# Antibody Fv variants against UPF0235 protein SAMN05192558_10534

The target was UPF0235 protein SAMN05192558_10534, from Actinomycetes.

Target sequence: MVFRFGVRVKPGARKSKVGGRWTDALVVAVAAPAVEGKANEAVRRALAAAFGVRRQDIHIVTGDRGRDKVVEIDPPPDDAKSTLDRLLDER

Starting Fv, with the heavy chain (HC) and light chain (LC) each numbered sequentially: VH: QVQLQESGPGLVKPSQTLSLTCSFSGFSLTSFANGVGWIRQPSGKGLEWLAHIDGEDKKDYNPSLKSRLTISKDTSKNQVSLKITSVTAADTAVYFCAHLSLYYQSFDYWGQGTLVTVSS VL: DIQMTQSTSSLSASVGDRVTITCRASQSIYHNLNWYQQKPGKAVKLLIYYTDRLQSGVPSRFSGSGSGTDYTLTISSLQQEDFATYFCQQSGRKSLTFGQGTKLEIK

The predicted pose of the binder on its target:
Amino acid sequence: MVFRFGVRVKPGARKSKVGGRWTDALVVAVAAPAVEGKANEAVRRALAAAFGVRRQDIHIVTGDRGRDKVVEIDPPPDDAKSTLDRLLDER
Amino acid sequence: QVQLQESGPGLVKPSQTLSLTCSFSGFSLTSFANGVGWIRQPSGKGLEWLAHIDGEDKKDYNPSLKSRLTISKDTSKNQVSLKITSVTAADTAVYFCAHLSLYYQSFDYWGQGTLVTVSS
Amino acid sequence: DIQMTQSTSSLSASVGDRVTITCRASQSIYHNLNWYQQKPGKAVKLLIYYTDRLQSGVPSRFSGSGSGTDYTLTISSLQQEDFATYFCQQSGRKSLTFGQGTKLEIK
Repeated sequence: MVFRFGVRVKPGARKSKVGGRWTDALVVAVAAPAVEGKANEAVRRALAAAFGVRRQDIHIVTGDRGRDKVVEIDPPPDDAKSTLDRLLDER
Repeated sequence: QVQLQESGPGLVKPSQTLSLTCSFSGFSLTSFANGVGWIRQPSGKGLEWLAHIDGEDKKDYNPSLKSRLTISKDTSKNQVSLKITSVTAADTAVYFCAHLSLYYQSFDYWGQGTLVTVSS
Repeated sequence: DIQMTQSTSSLSASVGDRVTITCRASQSIYHNLNWYQQKPGKAVKLLIYYTDRLQSGVPSRFSGSGSGTDYTLTISSLQQEDFATYFCQQSGRKSLTFGQGTKLEIK
């Protein structure tokens, strides 16, 4: 059983940040360059920190090579929905 | 504006293959966030998900029907096709295609549906 | 597969009533729950996605809530156009399943 949500990636940021909304997606800014695989690992790391889970619990299930991604957390933390809602409302 | 329209044969004989086409506009099935799904509804009954396909050509099928289902897309024509092999009277239903928002796997825009009757 | 149960198959109500429709999953679905409205002869309409998010163009009298296995759709003041059949649908697994529907009828 998994917790699923949409992500919009901003590569090449000065520092990593998880927060804000792009349509229905959570914005994830990462310092990693837009080079295959490096941005995805930075996204997993940033999301793991933001949700308080292990990086291995974060799975990019769609959009491996794009800025728009579907992400799953397995196992999900008990506060996953409230955490996502708070992060979507940040500026 | 998102629009979807189903087309199908209306009447199919048992044991034949049912072929359905979904024609859509207002989005592209080349975007990572978009999908198209098929849902059916027998008369007076509930909704049953059949399959969906996304812009990365990832396909998911209802496991109870998977051996009989094939979904495919033609992105240049903005079309998705569904085939159901070896039909029986149990496959008589209204068939819908719908846009799937992959972020939350919700069907946010639906076609009007097309009735398919399986009869001898 | 996750079975979705709408314990009430039909419900009678009057215009202006507060109506609650329930949906129960056989396993926890972690807020992966959508609500749809179907009227005879009409395309199905998404009302609520991800438990409590209102689809664009849906009136604010519709709201959703729930967690774990138990989810509800609420219509705060029923309008004549709200008489329809309502389906829940889970997306917590790869296999998508719908509840059997709750028909909301005029009293």

All structures and changes in binding were computational predictions, and none was checked by experiment.

## Round 1: HC Y104L/LC Y30W

HC Y104L/LC Y30W underperformed the starting design in silico. HC Y104 had rested against target F5 and D24 and hydrogen-bonded to the D24 backbone, while LC Y30 lay against target M1 and P76. Leucine lacks tyrosine's ring and hydroxyl, and tryptophan needs more room. Either could have mattered, but the variant could not be placed reliably. The start remained the current lead.

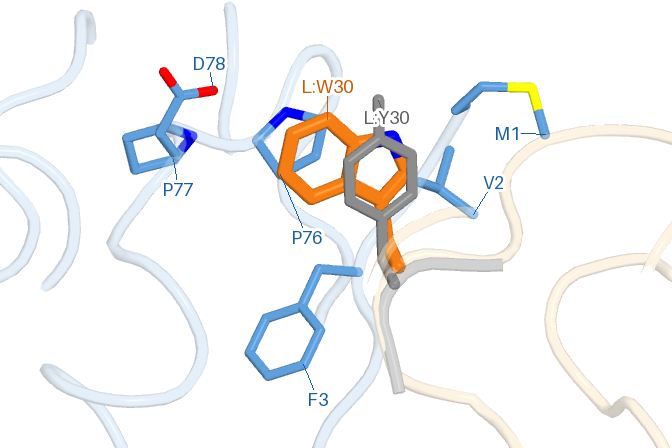
LC Y30W near target M1 and P76, with the old side chain gray, the new one orange and target residues blue. Here and below, any dashes link polar atoms that lie close in one sampled model; the discussion ignores those that don't recur across predictions.

## Round 2: HC L102E/LC H31S

HC L102E/LC H31S left predicted binding about the same and was not kept. HC L102 had only grazed target V70, whereas glutamate formed a salt bridge with target R4. LC S31 preserved histidine's contact with target K81. However, HC Q105 lost its hydrogen bond to target R4 and LC R93 left target M1, possibly offsetting the new bridge.

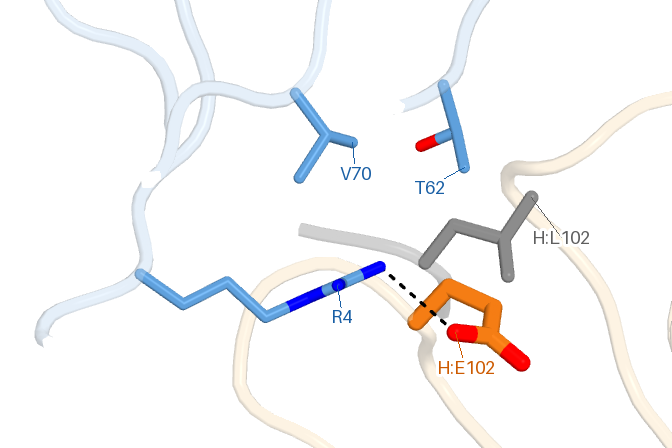
HC L102E with target R4, T62 and V70.

## Round 3: HC Y103S/LC R93Y

HC Y103S/LC R93Y brought a predicted loss. HC Y103 had covered target G6 and A25 and hydrogen-bonded to target D68, and LC R93 had leaned on target M1. Serine is probably too short to replace that ring, although the paired substitutions and an uncertain structure left the cause open.

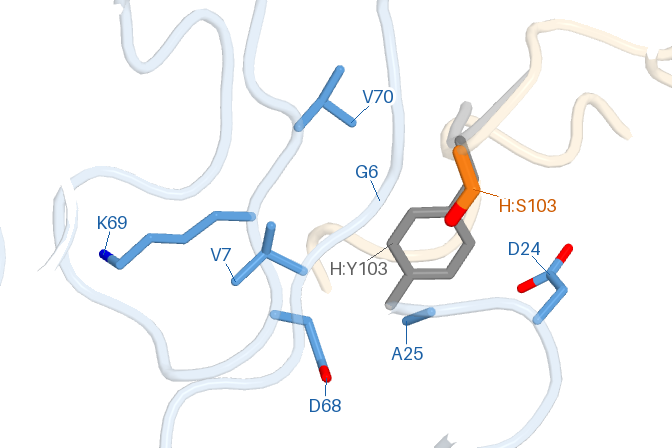
HC Y103S beside target G6, A25 and D68.

## Round 4: HC F32P/LC G92N

HC F32P/LC G92N outperformed the start in silico and became the current lead. Where HC F32 had met only target G63, proline fitted against target T62, G63 and D68. LC N92 made no lasting contact in place of glycine's faint touch on target M1, and LC R93 also lost M1. The compact proline ring may have suited the surface around target G63, but neither substitution was tested alone.

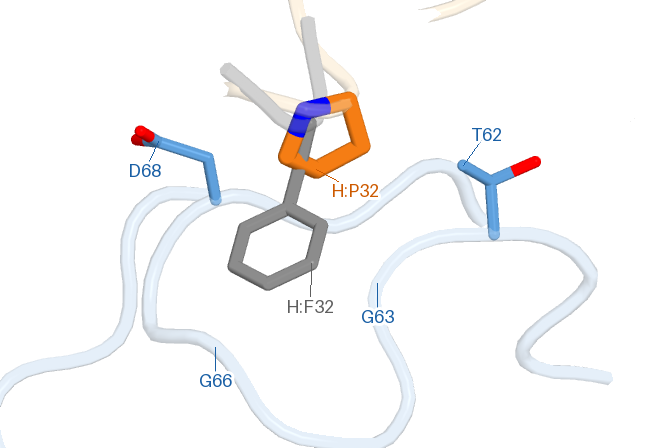
HC F32P with target T62, G63 and D68.

## Round 5: HC S31N/LC H31D

With HC S31N/LC H31D, the Fv was less likely to bind than the current lead, by the model. HC S31 had just brushed target D68, while LC H31 had sat against target K81. Aspartate might be expected to pair with that lysine, but no dependable structure emerged to show what either new residue did.

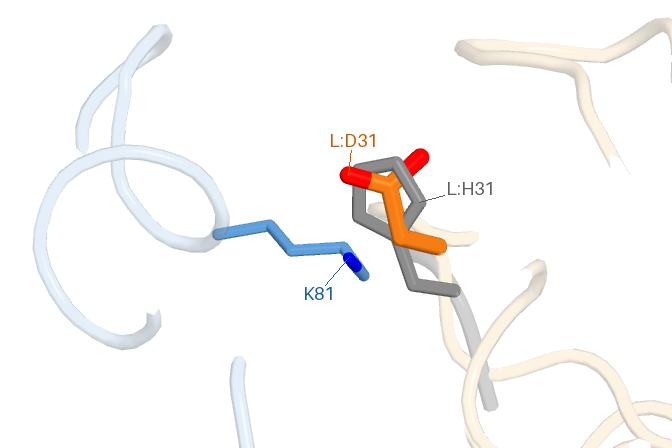
LC H31D beside target K81.

## Round 6: HC P32N/LC N32R

HC P32N/LC N32R produced a large predicted loss. It removed the proline that fitted target T62, G63 and D68, and put a long cation where LC N32 had skimmed target V2 and R4. Lost packing, crowding or repulsion from R4 were all plausible, as the variant's placement was unresolved.

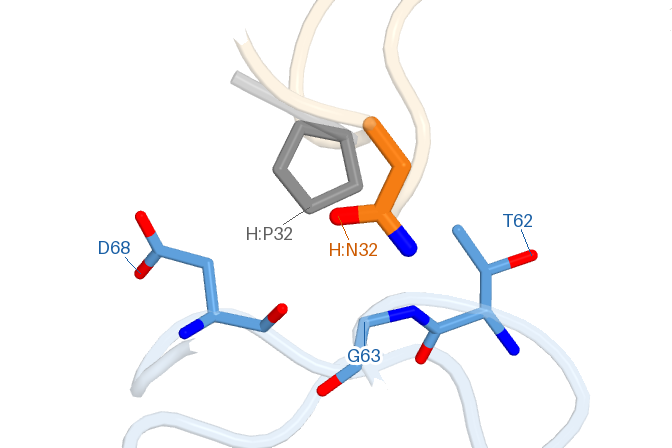
HC P32N overlaid on the earlier design's pose, with target T62, G63 and D68.

## Round 7: LC H31D

LC H31D alone underperformed the current lead by a wide margin in silico, with no trustworthy binding geometry. Histidine's partner, target K81, already had a salt bridge to LC D52, which lay close to target D85. Another carboxylate may have overloaded this patch with negative charge. The contacts did not explain why the loss was milder in round 5.

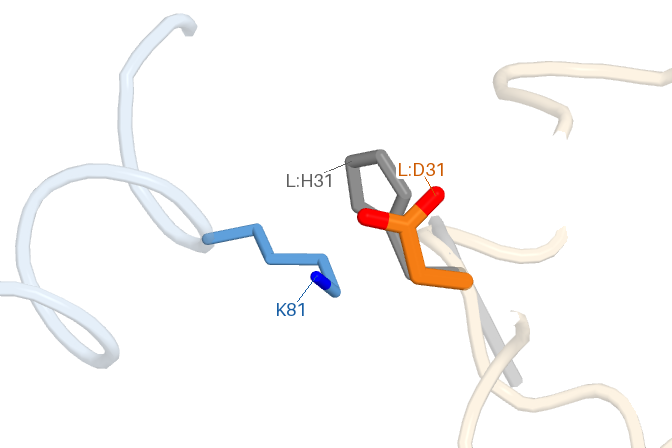
LC H31D shown with target K81.

## Round 8: HC Y104F/D108T

HC Y104F/D108T performed on a par with the current lead in silico and was not adopted. HC F104 stayed against target D24 but gave up the hydrogen bond to its backbone and the contact with target F5. HC position 108 had no stable contact before or after. The tyrosine hydroxyl therefore appeared dispensable in this pairing.

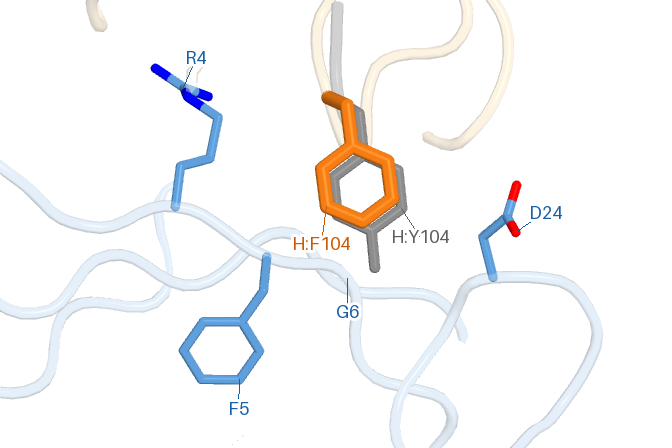
HC Y104F near target F5 and D24.

## Round 9: HC S31N/LC R53N

HC S31N/LC R53N made binding much less likely, by the model, and left the complex poorly defined. HC S31 had been marginal at target D68, but LC R53 had formed a salt bridge with target D85, despite lying near the positive target residues R21 and K81. Losing that bridge may have been costly in this background.

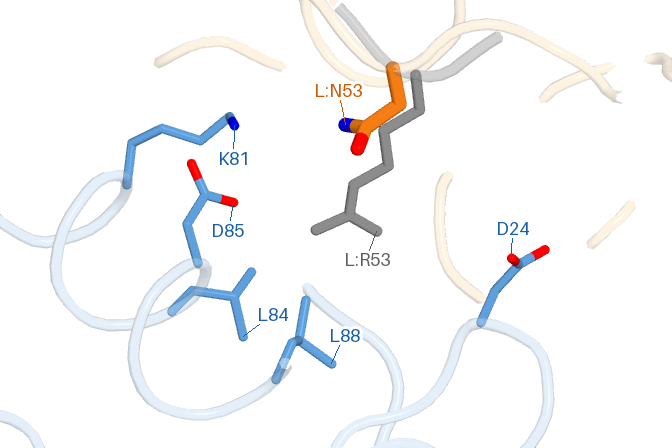
LC R53N with target K81, L84 and D85.

## Round 10: LC R53L

LC R53L on its own gave a large predicted loss. Leucine removed both the attraction to target D85 and the repulsion from target R21 and K81, and no convincing bound arrangement resulted. The current lead seemed to depend on arginine here, or to tolerate a hydrophobic residue poorly among these charges.

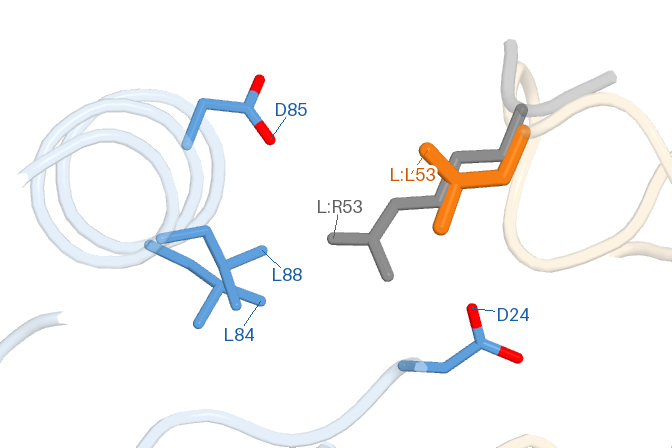
LC R53L beside target L84, D85 and L88.

## Round 11: HC Y103Q/LC S28M

HC Y103Q/LC S28M strongly underperformed in silico. HC Y103 had lain across target G6, A25 and V70 and hydrogen-bonded to target D68, whereas LC S28 scarcely reached target M1. The new contacts could not be assigned, but exchanging a broad ring for a flexible amide seemed the likelier cause.

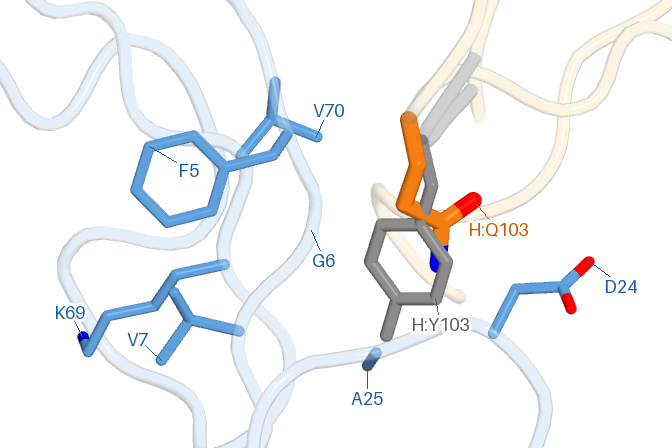
HC Y103Q with target G6, A25 and V70.

## Round 12: HC S31N

HC S31N alone made no appreciable difference to predicted binding and was not retained. Asparagine, like serine, only brushed target D68. This pointed to the LC substitutions as the main source of the losses in rounds 5 and 9.

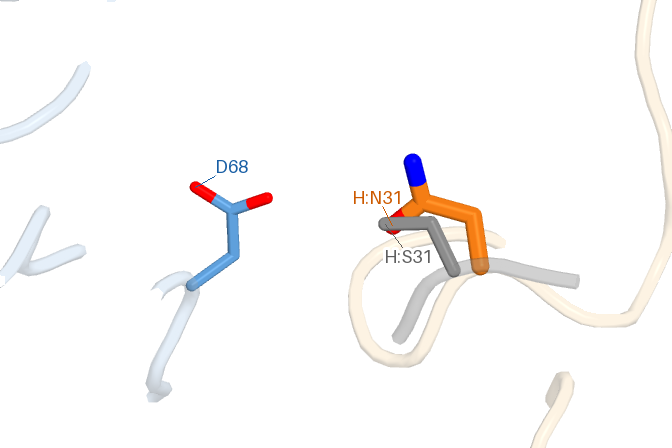
HC S31N next to target D68.

## Round 13: HC Y103Q/LC S28D

For HC Y103Q/LC S28D, the model predicted a large loss and offered no reliable structure. LC position 28, on the fringe of target M1, had now carried both a hydrophobic and an acidic residue with the same result. That implicated the shared removal of the HC Y103 ring, though it did not isolate it.

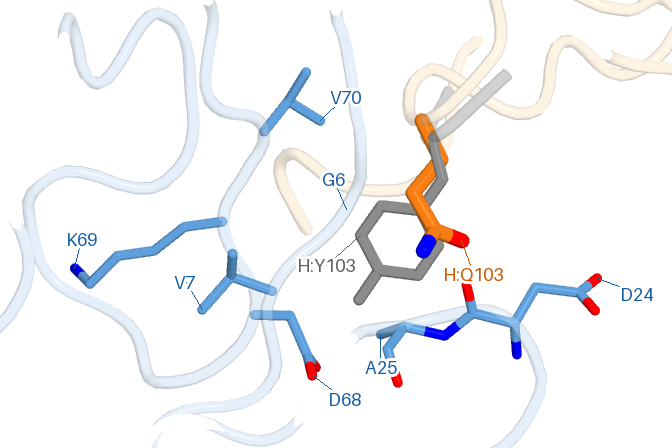
HC Y103Q near target G6, A25, D68 and V70.

## Round 14: HC E56D/LC R53P

The HC E56D/LC R53P variant was far less likely to bind than the current lead, by the model. HC E56 had hydrogen-bonded to the backbone of target G63, which the shorter aspartate might not reach. Proline could not keep the salt bridge to target D85 and may have distorted CDR-L2. With the docking uncertain, neither explanation could be checked.

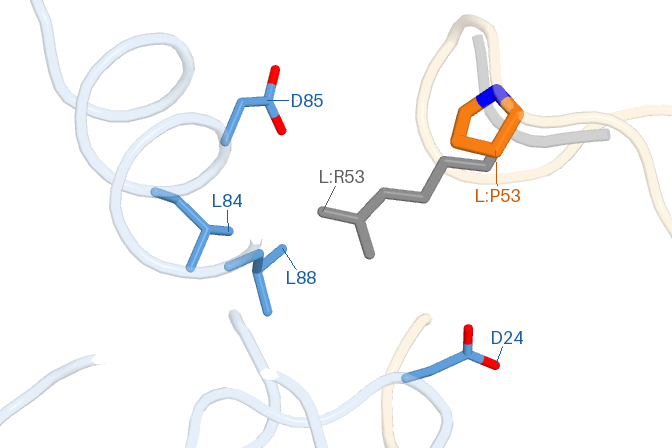
LC R53P overlaid on the earlier design's pose, with target L84, D85 and L88.

## Round 15: LC N32Q

LC N32Q delivered a large predicted gain and became the current lead. Asparagine had hardly reached target V2 and R4. Glutamine, longer by a methylene, hydrogen-bonded to the backbone of both and settled against target F3. The extra reach probably let the same amide group engage the edge of this target strand.

Elsewhere, HC L102 gained a backbone hydrogen bond to target R4, HC E56 met target T62, and HC Y103 met target D24. LC Y50 lost its contact with target L84, and LC R53 was no longer near the like charge of target R21.

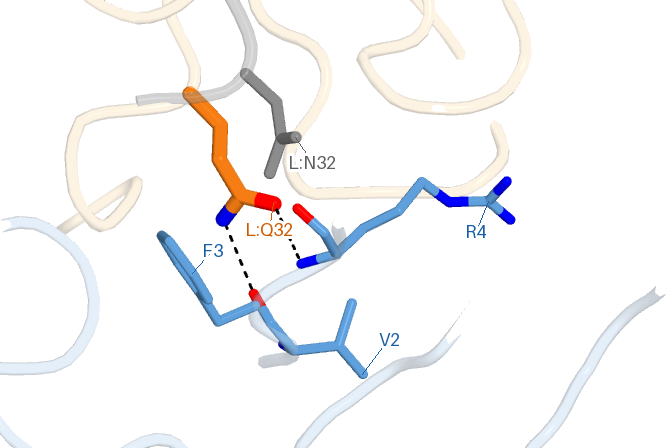
LC N32Q with target V2, F3 and R4.

## Round 16: HC Y103D

HC Y103D greatly underperformed the current lead in silico. Tyrosine had spanned target G6, D24, A25 and V70, and the aspartate variant had no well-defined placement. This single substitution supported the earlier inference that the site favored a broad ring, although repulsion from target D24 and D68 may have added to the loss.

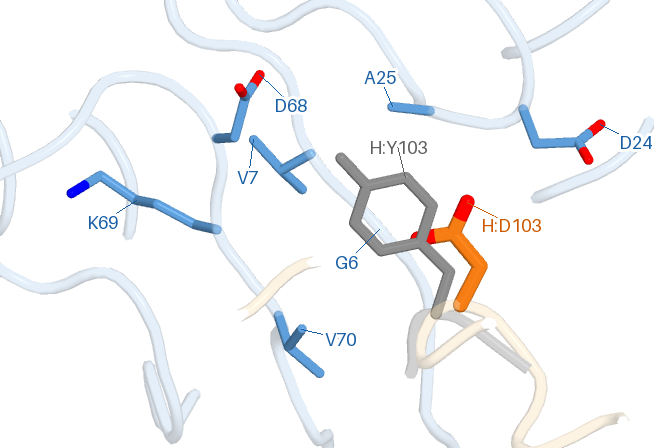
HC Y103D overlaid on the earlier design's pose, with target G6, D24, A25 and V70.

## Round 17: HC P32H/LC Q32L

HC P32H/LC Q32L led to a large predicted loss. HC H32 kept proline's contacts with target T62, G63 and D68 and added a hydrogen bond to the D68 backbone. LC L32 rested on target R4 but lacked glutamine's hydrogen bonds and its contact with target F3.

The backbone hydrogen bond from HC L102 to target R4 also disappeared, as did packing of HC E56 on target T62 and HC Y104 on target D24. New contacts from LC Y50, S91 and R93 to target L84, R4 and M1, respectively, did not compensate. Losing the LC Q32 amide was the likelier cause, though histidine could not be cleared.

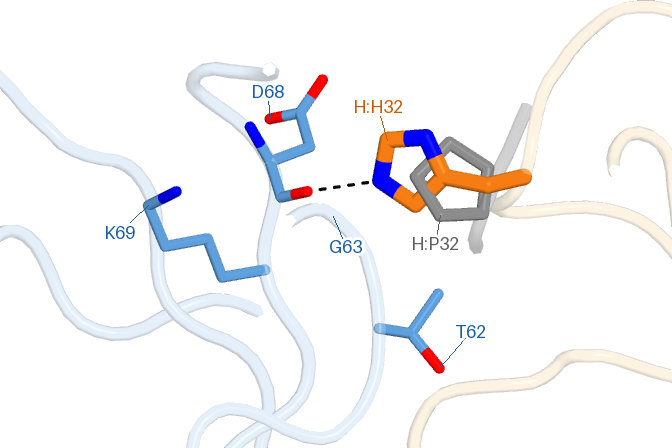
HC P32H beside target T62, G63 and D68.

## Round 18: LC H31Q/R53N

LC H31Q/R53N outperformed the current lead in silico and was carried forward. LC Q31 stayed against target K81. LC N53 only grazed that lysine, shedding both arginine's repulsion from it and the salt bridge to target D85. LC Y50 gained a backbone hydrogen bond to target K81, and LC I29 replaced LC Q27 against target M1. HC Y104 lost target F5, and LC Y49 lost its hydrogen bond to target D24.

LC R53N had accompanied a large predicted loss in round 9. LC Q32, LC Q31 or both may have made the salt bridge expendable, but the contacts did not settle the reversal.

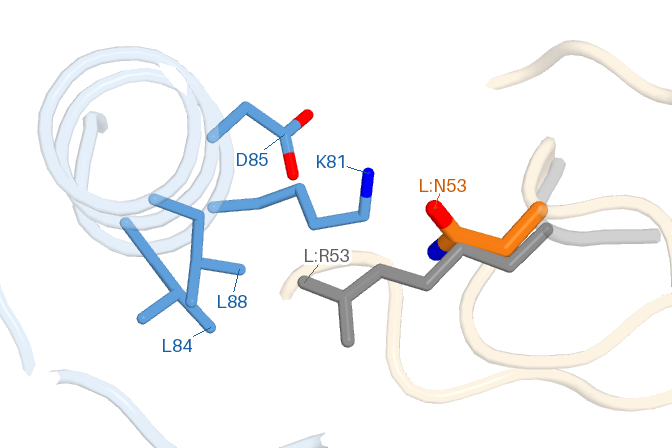
LC R53N near target K81, L84 and D85.

## Final design: HC F32P with LC H31Q/N32Q/R53N/G92N

The round 18 variant was the best overall. By the model, it was far more likely to bind than the start, and its interface was predicted with confidence.

Final sequence: VH: QVQLQESGPGLVKPSQTLSLTCSFSGFSLTSPANGVGWIRQPSGKGLEWLAHIDGEDKKDYNPSLKSRLTISKDTSKNQVSLKITSVTAADTAVYFCAHLSLYYQSFDYWGQGTLVTVSS VL: DIQMTQSTSSLSASVGDRVTITCRASQSIYQQLNWYQQKPGKAVKLLIYYTDNLQSGVPSRFSGSGSGTDYTLTISSLQQEDFATYFCQQSNRKSLTFGQGTKLEIK

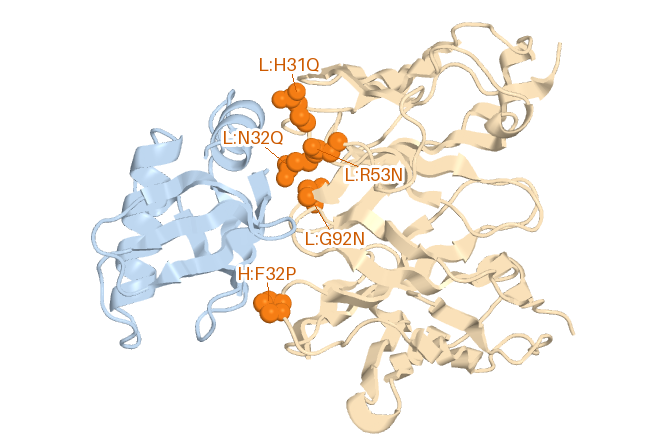
The whole final complex, with the target pale blue, the Fv pale orange and side chains that differ from the start as orange spheres.

## What the predictions favored

The predictions favored a binder that engaged the target's backbone from V2 to R4. The clearest evidence was for glutamine at LC 32, apparently because it combined a neutral amide with enough reach. LC Y50 and HC L102 and Q105 also hydrogen-bonded to target R4 in the final complex, while LC Y30 covered target M1 and P76 to D78.

On the heavy chain, the preferred residues were tyrosine at 103 across target G6, D24, A25 and V70, and an aromatic ring at 104 against target D24. HC P32 and E56 held the surface at target T62 and G63. The evidence at HC 32, 56 and 104 came only from paired substitutions.

Near target K81, the model favored a neutral polar residue at LC 31, with LC D52 supplying the salt bridge. LC 53 depended on context: a replacement for arginine came out ahead only as asparagine alongside LC Q31 and Q32. The predictions argued against small or flexible polar residues at HC 103, aspartate at LC 31 and, less directly, leucine or arginine at LC 32. An opposite charge nearby on the target was not enough reason to add a charged side chain.